# Antibody substitutions against a Spo0A domain

The target is the sporulation initiation factor Spo0A C-terminal domain-containing protein from Eubacteriales.

Target sequence (residues cited without a prefix): MSMTTILETLRPFGITRCYKGFPLTVYAIHLAVMEEDRLEEITEKIYRETADHFGCKWTAVERNLRTVVSRAWQVNPDLLCRMAGYPLTAAPTASEFIEIIASYIIRSRQTS

Starting antibody Fv (H: for heavy, L: for light, each chain numbered sequentially): VH: QVQLQESGPGLVKPSETLSLTCTVSGFSVSNYRLHWVRQAPGKGLEWLGVINRDGSKVYNTPFTSRLTISVDTSKNQFSLKLSSVTAADTAVYYCARNLTAVIDHWGQGTLVTVSS VL: EIVLTQSPDFQSVTPKEKVTITCRASQSVSTNLHWYQQKPDQSPKLLIKHASTLLSGIPSRFSGSGSGTDFTLTINSLEAEDAATYYCQQTNSWPLTFGQGTKLEIK

Computed backbone of the complex, before any changes:
């Protein structure tokens, strides 16, 4: 999976390389795109593995993703709902956000 | 292993309140959207409502005055109460979950009969 | 409320045949339409999400297509185990709704 696809998917939300936690976010989404079943055990299969890769605590990974989600919801909530395929009533959680972005990338790949 | 299991009385008298509990394992109720769906004998699926992880609720229109969905995070359970039941409320009741868009796991279902 | 109308209501089919089930929405649901299979005395099982995305572990003979208002579930070469009732469901708008179901039986 190209990291470029994840970068382009996040750009409409204003989430770019300038964000301090950007590498954590991109890597977490990458894991979910490569193996969607990881979403059933997000803490163990995504947060802890991302944290191990970057040498930090998994709670820092999750907190970083919450910040990213808050920005995405603020910047372009309509696009996030369209990507989710569900009429979201509030900002998604970090777990929901990873699923939304990864699932969107996976199914966009299958239709093109 | 993700599991959901409905429990409650199988027989409810008309005008009383139908009350069901969904006990889950393999996930925390606080991390998912939690649904109730029912199916009258020989009929199709009818969505009843959802409780979101922030406690907000959306109910299907015919049930807005009679339905309550609630969550008990300490017991890892969520529940359904349907007041003023009639024979039309006889159905198999399913609890279910989704992370975002689609229900990915269902309970086994429990038949509730409304009869005198 | 978005009404989903499936066709046919019932179909008796021969093994190895191609089966097509349609779901029509009363207004656009984009690609926010999903397909479930329910065998007798069982809870429903998700087959296809977002119109065309096949779930892991579902046989490749199942496929979905469509967007907007017209959607199709296809079983390319029917197996005996596919005898079930199939439901479409939309998640585009509240309330969430299901189609009335399509029952497939084996001849």
């Amino acid at each position: 999976m190209s990291m470029t696809t994840i970068l382009e998917t996040l750009r409409p939300f204003g989430i770019t390389r300038c964000y301090k936690g950007f590498p954590l976010t991109v890597y977490a989404i990458h894991l979910a795109v490569m193996e969607e079943d990881r979403l059933e055990e997000i803490t163990e299969k995504i947060y802890r593995e991302t944290a191990d890769h970057f040498g930090c605590k998994w709670t820092a990974v999750e907190r970083n993703l919450r910040t990213v989600v808050s920005r995405a919801w603020q910047v372009n909530p309509d696009l996030l709902c369209r990507m989710a395929g569900y009429p979201l009533t509030a900002a998604p959680t970090a777990s929901e956000f990873i699923e939304i972005i990864a699932s969107y990338i996976i199914r966009s790949r299958q239709t093109s | 292993q993700v599991q959901l299991q409905e429990s409650g009385p199988g027989l409810v008298k008309p005008s009383e309140t139908l009350s069901l509990t969904c006990t889950v394992s393999g996930f925390s109720v606080s991390n998912y959207r939690l649904h109730w769906v029912r199916q009258a004998p020989g009929k199709g699926l009818e969505w009843l409502g959802v409780i979101n992880r922030d406690g907000s609720k959306v109910y299907n229109t015919p049930f807005t005055s009679r339905l309550t969905i609630s969550v008990d995070t300490s017991k890892n359970q969520f529940s359904l109460k349907l007041s003023s039941v009639t024979a039309a409320d006889t159905a198999v009741y399913y609890c279910a979950r989704n992370l975002t868009a689609v229900i990915d796991h269902w309970g086994q279902g429990t038949l509730v009969t409304v009869s005198s | 409320e978005i009404v989903l109308t499936q066709s046919p209501d019932f179909q008796s089919v021969t093994p190895k045949e191609k089966v097509t089930i349609t779901c029509r929405a009363s207004q656009s649901v984009s690609t926010n339409l999903h397909w479930y299979q329910q065998k007798p005395d069982q809870s429903p099982k998700l087959l296809i999400k977002h119109a065309s995305t096949l779930l892991s572990g579902i046989p490749s003979r199942f496929s979905g297509s469509g967007s907007g208002t017209d959607f199709t579930l296809t079983i390319n070469s029917l197996e005996a185990e596919d005898a079930a009732t199939y439901y479409c469901q939309q998640t585009n708008s509240w309330p969430l709704t299901f189609g009335q179901g399509t029952k497939l039986e084996i001849k």

All structures and effects on binding here are a model's computed guesses, presumably reasonable but not measured.

## Step 1

What happens when the starting design, the first baseline, takes H:Leu34 to Gly and H:Ala101 to Leu?

Predicted affinity falls, so neither substitution is kept. In CDR-H3, alanine skims the target's Ala84, Gly85 and Tyr86, whereas leucine rests on Ala84. Nearby, H:Leu99 gains Leu39 and H:Thr100 loses Ile100. H:34 has no stable target contact in either form, so any harm from glycine may come from loosening CDR-H1.

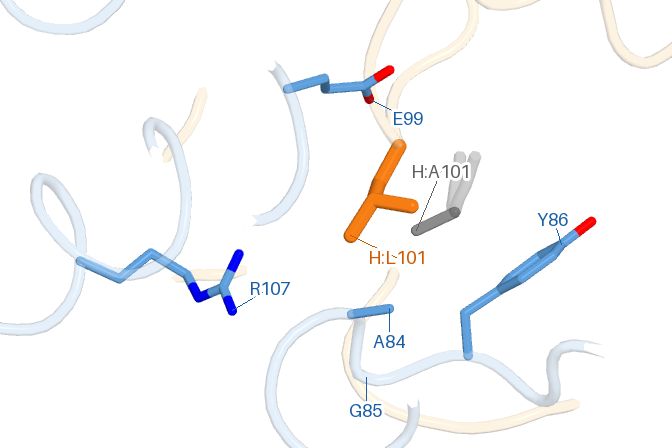
H:Ala101 to Leu near Ala84, Gly85 and Tyr86, with the old side chain gray, the new one orange and target residues blue. These views use one predicted model apiece and draw its polar contacts as dashes; the text counts only contacts that most of the models share.

## Step 2

How does L:Trp94 to Leu, in CDR-L3, fare?

The modelled interface improves, and this design becomes the baseline. Tryptophan lies against Tyr86, Pro87 and Thr89. Leucine keeps only Pro87, but L:Thr91 and L:Leu96 now meet Tyr86, and H:Thr100 reaches Ala84. The smaller hydrophobic side chain seems to let its neighbours settle around this target loop.

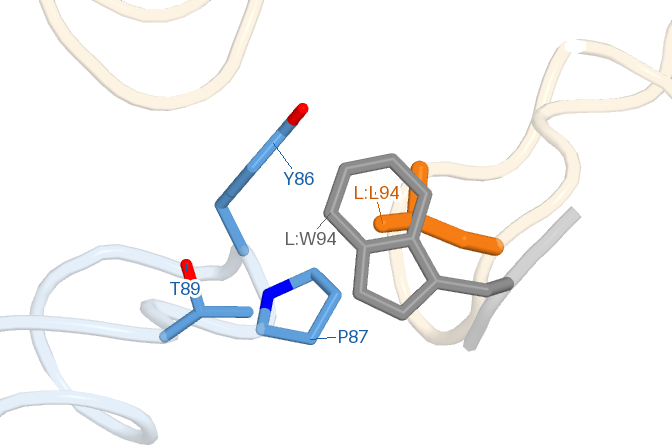
L:Trp94 to Leu beside Tyr86, Pro87 and Thr89.

## Step 3

What comes of combining H:Arg53 to Tyr, H:Ala101 to Gly and L:Thr53 to Ser?

Predicted affinity is about the same, and the baseline stays. In CDR-H2, tyrosine retains arginine's contact with Thr93 and adds packing and a hydrogen bond with Glu96. Glycine gives up packing against Gly85, while serine in CDR-L2 loses Arg107 but still hydrogen-bonds to Gln110. Gains and losses may cancel.

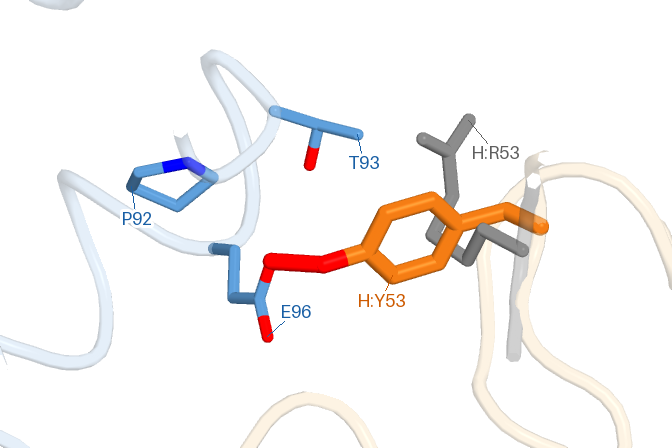
H:Arg53 to Tyr with Pro92, Thr93 and Glu96.

## Step 4

What do H:Asn52 to Thr and H:Ala101 to Met do together?

The predicted effect is strongly negative, and both are dropped. Beforehand, the CDR-H2 asparagine grazes Thr89 and alanine sits against Gly85. Afterwards the antibody cannot be placed reliably, leaving no new contacts to interpret. Methionine may crowd the target loop, but its effect is not isolated.

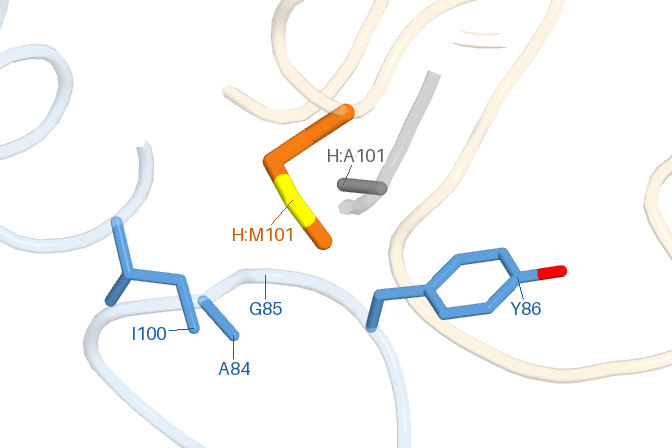
H:Ala101 to Met near Ala84, Gly85, Tyr86 and Ile100.

## Step 5

How does the design respond to H:Asn98 to Leu and H:Leu99 to Phe, both in CDR-H3?

Predicted affinity rises sharply, and the pair joins the baseline. Asparagine only brushes Tyr86, whereas leucine packs against it. At H:99, phenylalanine keeps Glu99 and trades Ser95 and Glu96 for the hydrophobic Leu39.

Elsewhere, H:His35 meets Tyr86, and hydrogen bonds link H:Tyr32 with Glu40 and H:Arg53 with Ser95, although H:Thr100 loses Ala84, Ile100 and its hydrogen bond to Glu99. Better matching of nonpolar surfaces is a plausible cause, but neither substitution can be credited alone.

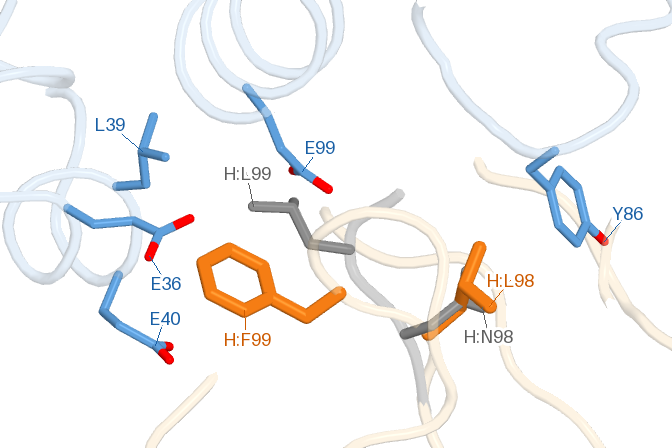
H:Asn98 to Leu and H:Leu99 to Phe near Leu39, Tyr86 and Glu99, with the old binder overlaid on the new pose.

## Step 6

What does H:Arg53 to Tyr do by itself?

The predicted effect is roughly neutral, so arginine stays. It hydrogen-bonds to Thr93 and Ser95 and forms salt bridges with Glu96 and Glu99. Tyrosine instead lies along Pro92, Thr93 and Glu96, hydrogen-bonding to the last. H:Arg33 gains hydrogen bonds to the backbone of Leu88 and Ala90, which may help offset the lost charge pairing.

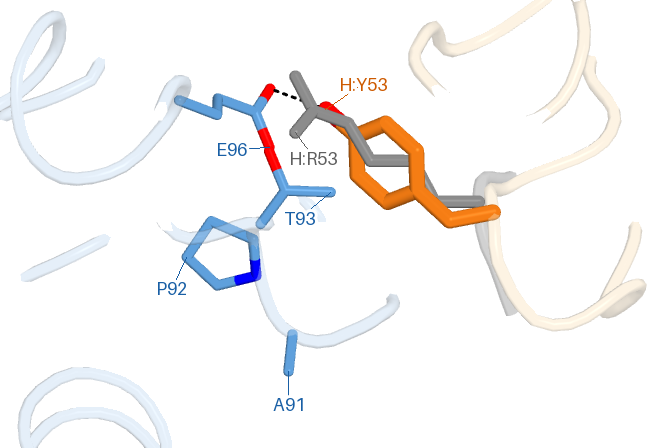
H:Arg53 to Tyr near Pro92, Thr93 and Glu96, with the old binder overlaid on the new pose.

## Step 7

What follows from H:Arg33 to Asp, in CDR-H1?

Predicted affinity falls steeply, and arginine is retained. It rests on Tyr86 and forms a salt bridge with Glu96, while the aspartate variant has no dependable placement. A short acidic side chain probably both forfeits the packing and repels Glu96.

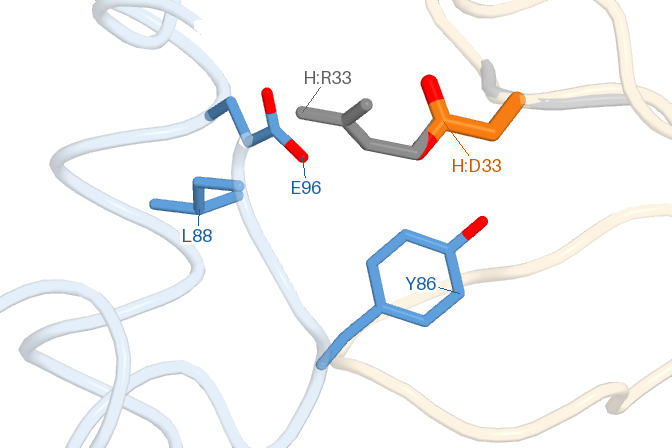
H:Arg33 to Asp near Tyr86, Leu88 and Glu96, with the variant overlaid on the earlier design's pose.

## Step 8

How do H:Tyr32 to His, H:Asn52 to Gln and H:Arg97 to His fare together?

The modelled interface deteriorates, so the baseline holds. Glu40 loses its hydrogen bond from H:Tyr32 and its salt bridge with H:Arg97 in CDR-H3, and H:Arg53 lets go of Ser95 and Glu99. Glutamine does hydrogen-bond to Thr89, and L:Lys49 pairs with Glu36. The shorter, mostly neutral histidines may be poor partners for Glu40.

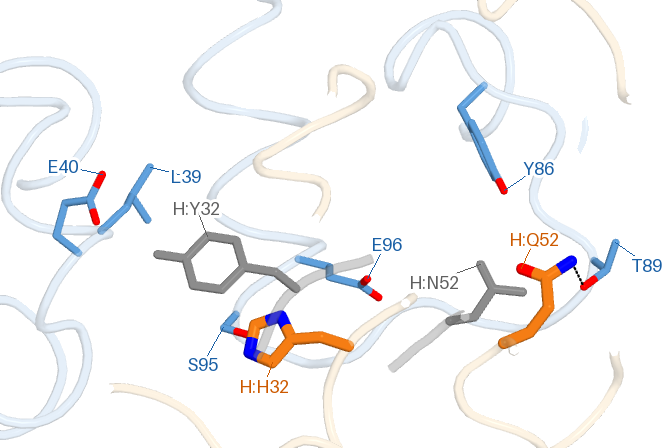
H:Asn52 to Gln and H:Tyr32 to His with Glu40, Tyr86, Thr89 and Glu96.

## Step 9

What is the result of H:Arg97 to Lys, L:Thr53 to Gln and L:Asn92 to Ile?

The predicted effect is negative, and none is adopted. Lysine preserves the Glu40 salt bridge, and isoleucine, like asparagine, hardly reaches Pro87. Glutamine exchanges the Gln110 hydrogen bond for packing against Arg107 and Gln110. That bond may matter, but with contacts also gained at Glu36 and Glu40, the cause is unclear.

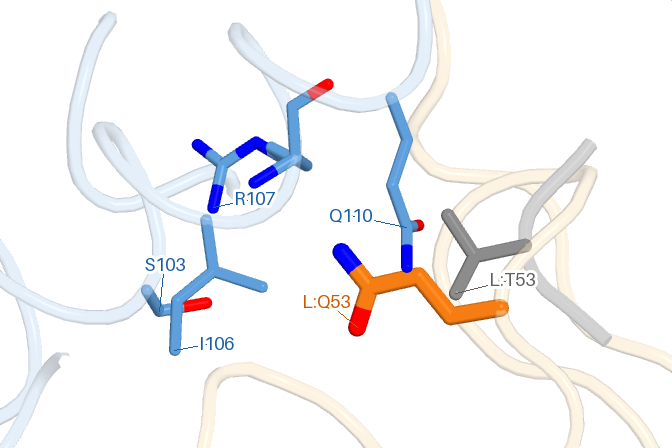
L:Thr53 to Gln beside Arg107 and Gln110.

## Step 10

What happens with H:Asn52 to Asp, L:Ser52 to Asp and L:Leu96 to Ile?

Predicted affinity falls a long way, leaving the baseline in place. H:52 stays marginal, L:52 loses a faint touch on Thr111, and H:Arg53 loses its Ser95 hydrogen bond. Isoleucine merely skims Tyr86, where leucine fits closely. Poorer packing or extra negative charge near an acidic surface could be responsible.

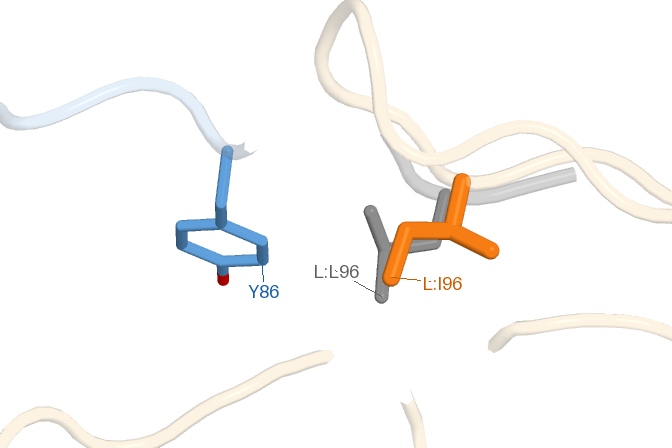
L:Leu96 to Ile next to Tyr86.

## Step 11

How does H:Asn52 to Arg with H:Ala101 to Gly turn out?

The pair has a large negative predicted effect and is discarded. Asparagine grazes Tyr86 and alanine contacts Gly85, but the variant yields no trustworthy arrangement. Since glycine appears in the neutral step 3, suspicion falls on the bulky arginine.

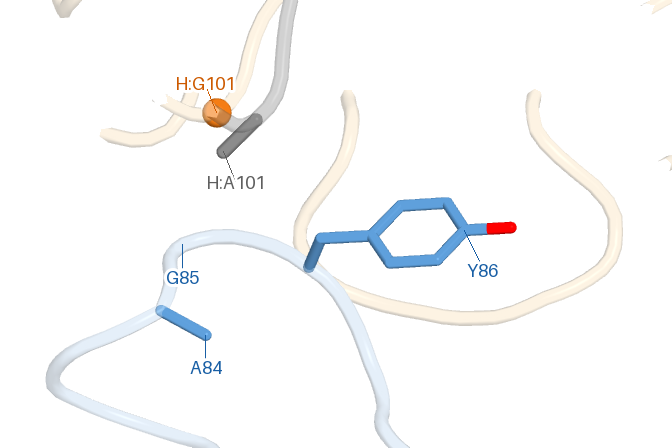
H:Ala101 to Gly near Ala84, Gly85 and Tyr86.

## Step 12

What does H:Leu98 to Gly change?

The modelled interface deteriorates badly, so leucine remains. Both H:98 and H:His35 lose their packing against Tyr86, and hydrogen bonds to Glu40 and Ser95 vanish. New contacts from H:Phe99 and H:Ala101 do not compensate, suggesting that leucine fills an important space beside the target's ring.

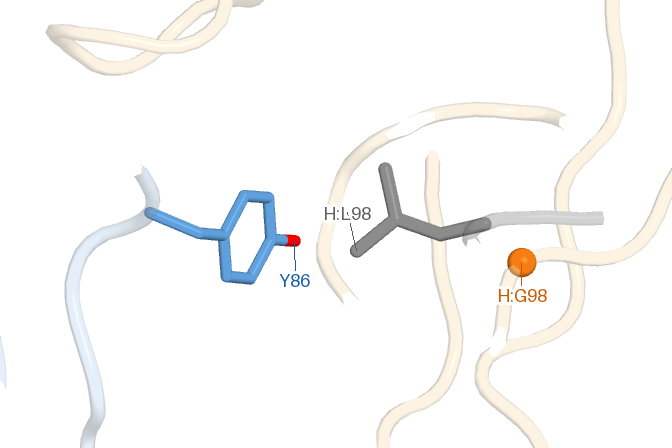
H:Leu98 to Gly beside Tyr86.

## Step 13

How does H:His35 to Tyr, in CDR-H1, affect the design?

Predicted affinity falls sharply, and histidine is kept. Both side chains lie against Tyr86, so the contacts do not explain the result. The larger ring may fit this space poorly.

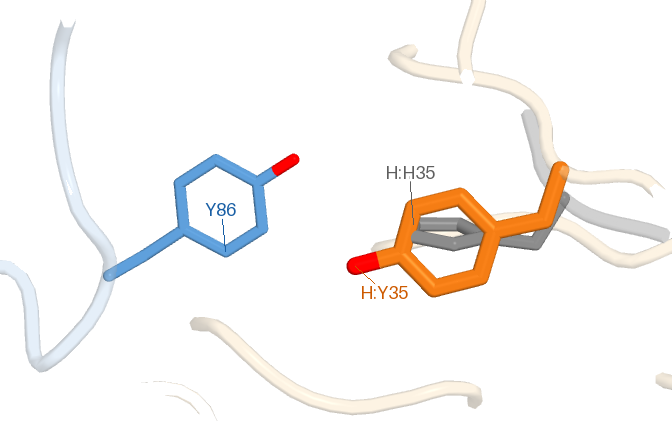
H:His35 to Tyr with the target's Tyr86.

## Step 14

What comes of H:Arg53 to Tyr, L:Thr91 to Glu and L:Ser93 to Lys?

The predicted effect is heavily negative, and the baseline stands. Tyrosine repeats its contacts from the neutral step 6, which points to the CDR-L3 substitutions. Lysine, like serine, only brushes Pro87. Glutamate stays against Tyr86 but loses threonine's hydrogen bond to the Gly85 backbone, making it the likelier cause, perhaps also through burial of its charge.

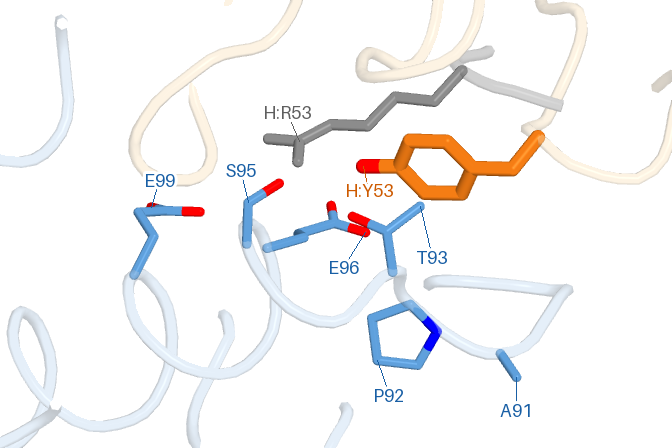
H:Arg53 to Tyr among Pro92, Thr93, Ser95, Glu96 and Glu99.

## Step 15

What do L:Asn32 to Gly and L:Thr53 to Asn bring?

Predicted affinity falls, and neither carries forward. The new asparagine preserves the Gln110 hydrogen bond, while glycine removes the CDR-L1 side chain that rests on Gly85. That lost packing is the more plausible explanation.

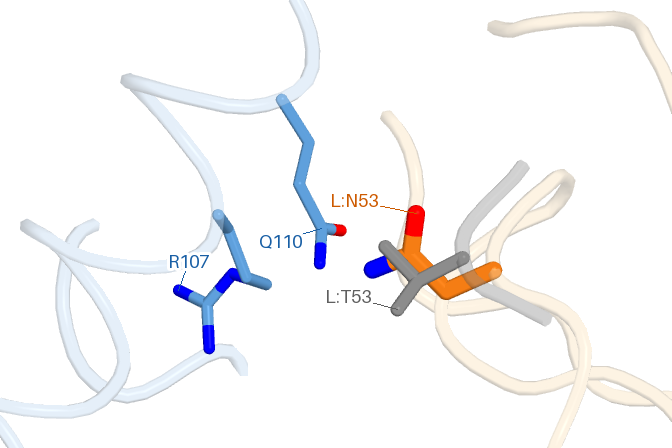
L:Thr53 to Asn near Arg107 and Gln110.

## Step 16

How do H:Arg53 to Ser, H:Ala101 to Gly and L:Ser93 to Glu fare?

The predicted effect is positive, and all three enter the baseline. Serine surrenders arginine's salt bridges and hydrogen bonds, just grazing Thr93. Glycine only skims the Gly85 region, and L:93 remains at the edge of Pro87. H:Tyr32 loses Glu40, but H:Arg33 now packs against Leu88 and hydrogen-bonds to the Leu88 and Ala90 backbone.

Smaller side chains may permit a better fit. However, the same H:Arg33 contacts appear in steps 6 and 14, so they cannot fully explain the gain.

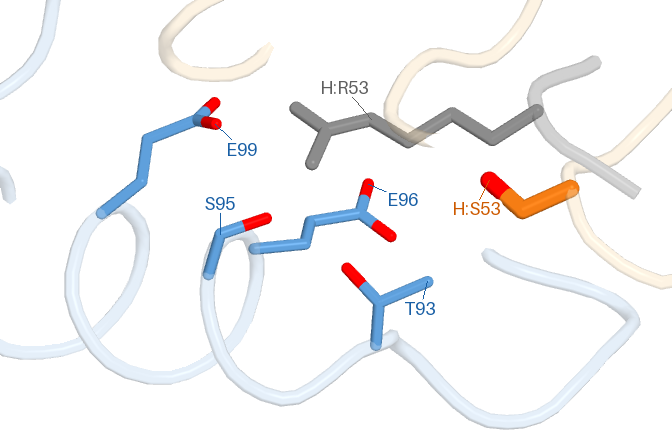
H:Arg53 to Ser with Thr93, Ser95, Glu96 and Glu99.

## The resulting design

Step 16 gives the best design, with predicted affinity far above the start and a confidently modelled interface. It carries H:Arg53 to Ser, H:Asn98 to Leu, H:Leu99 to Phe, H:Ala101 to Gly, L:Ser93 to Glu and L:Trp94 to Leu.

Final sequence: VH: QVQLQESGPGLVKPSETLSLTCTVSGFSVSNYRLHWVRQAPGKGLEWLGVINSDGSKVYNTPFTSRLTISVDTSKNQFSLKLSSVTAADTAVYYCARLFTGVIDHWGQGTLVTVSS VL: EIVLTQSPDFQSVTPKEKVTITCRASQSVSTNLHWYQQKPDQSPKLLIKHASTLLSGIPSRFSGSGSGTDFTLTINSLEAEDAATYYCQQTNELPLTFGQGTKLEIK

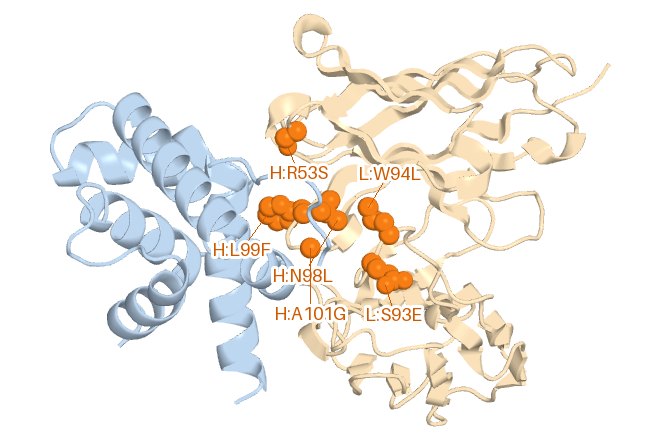
The final complex, with the target pale blue, the binder pale orange and side chains that differ from the start as orange spheres.

## What this target wants

The predictions favor a close-fitting pocket around Tyr86, made of leucines at H:98, L:94 and L:96, histidine at H:35 and threonine at L:91, with L:Asn32 against neighbouring Gly85. They also favor arginine at H:33 and H:97, facing Glu96 and Glu40, and phenylalanine at H:99, reaching Leu39. H:53 needs no positive charge, and the best designs keep H:101 small.

The clearest things to avoid are an acid at H:33, glycine at H:98 and tyrosine at H:35. Less certainly, because the evidence comes from combined substitutions, the predictions disfavor replacing H:Asn52, enlarging H:101 or placing a negative charge at L:91.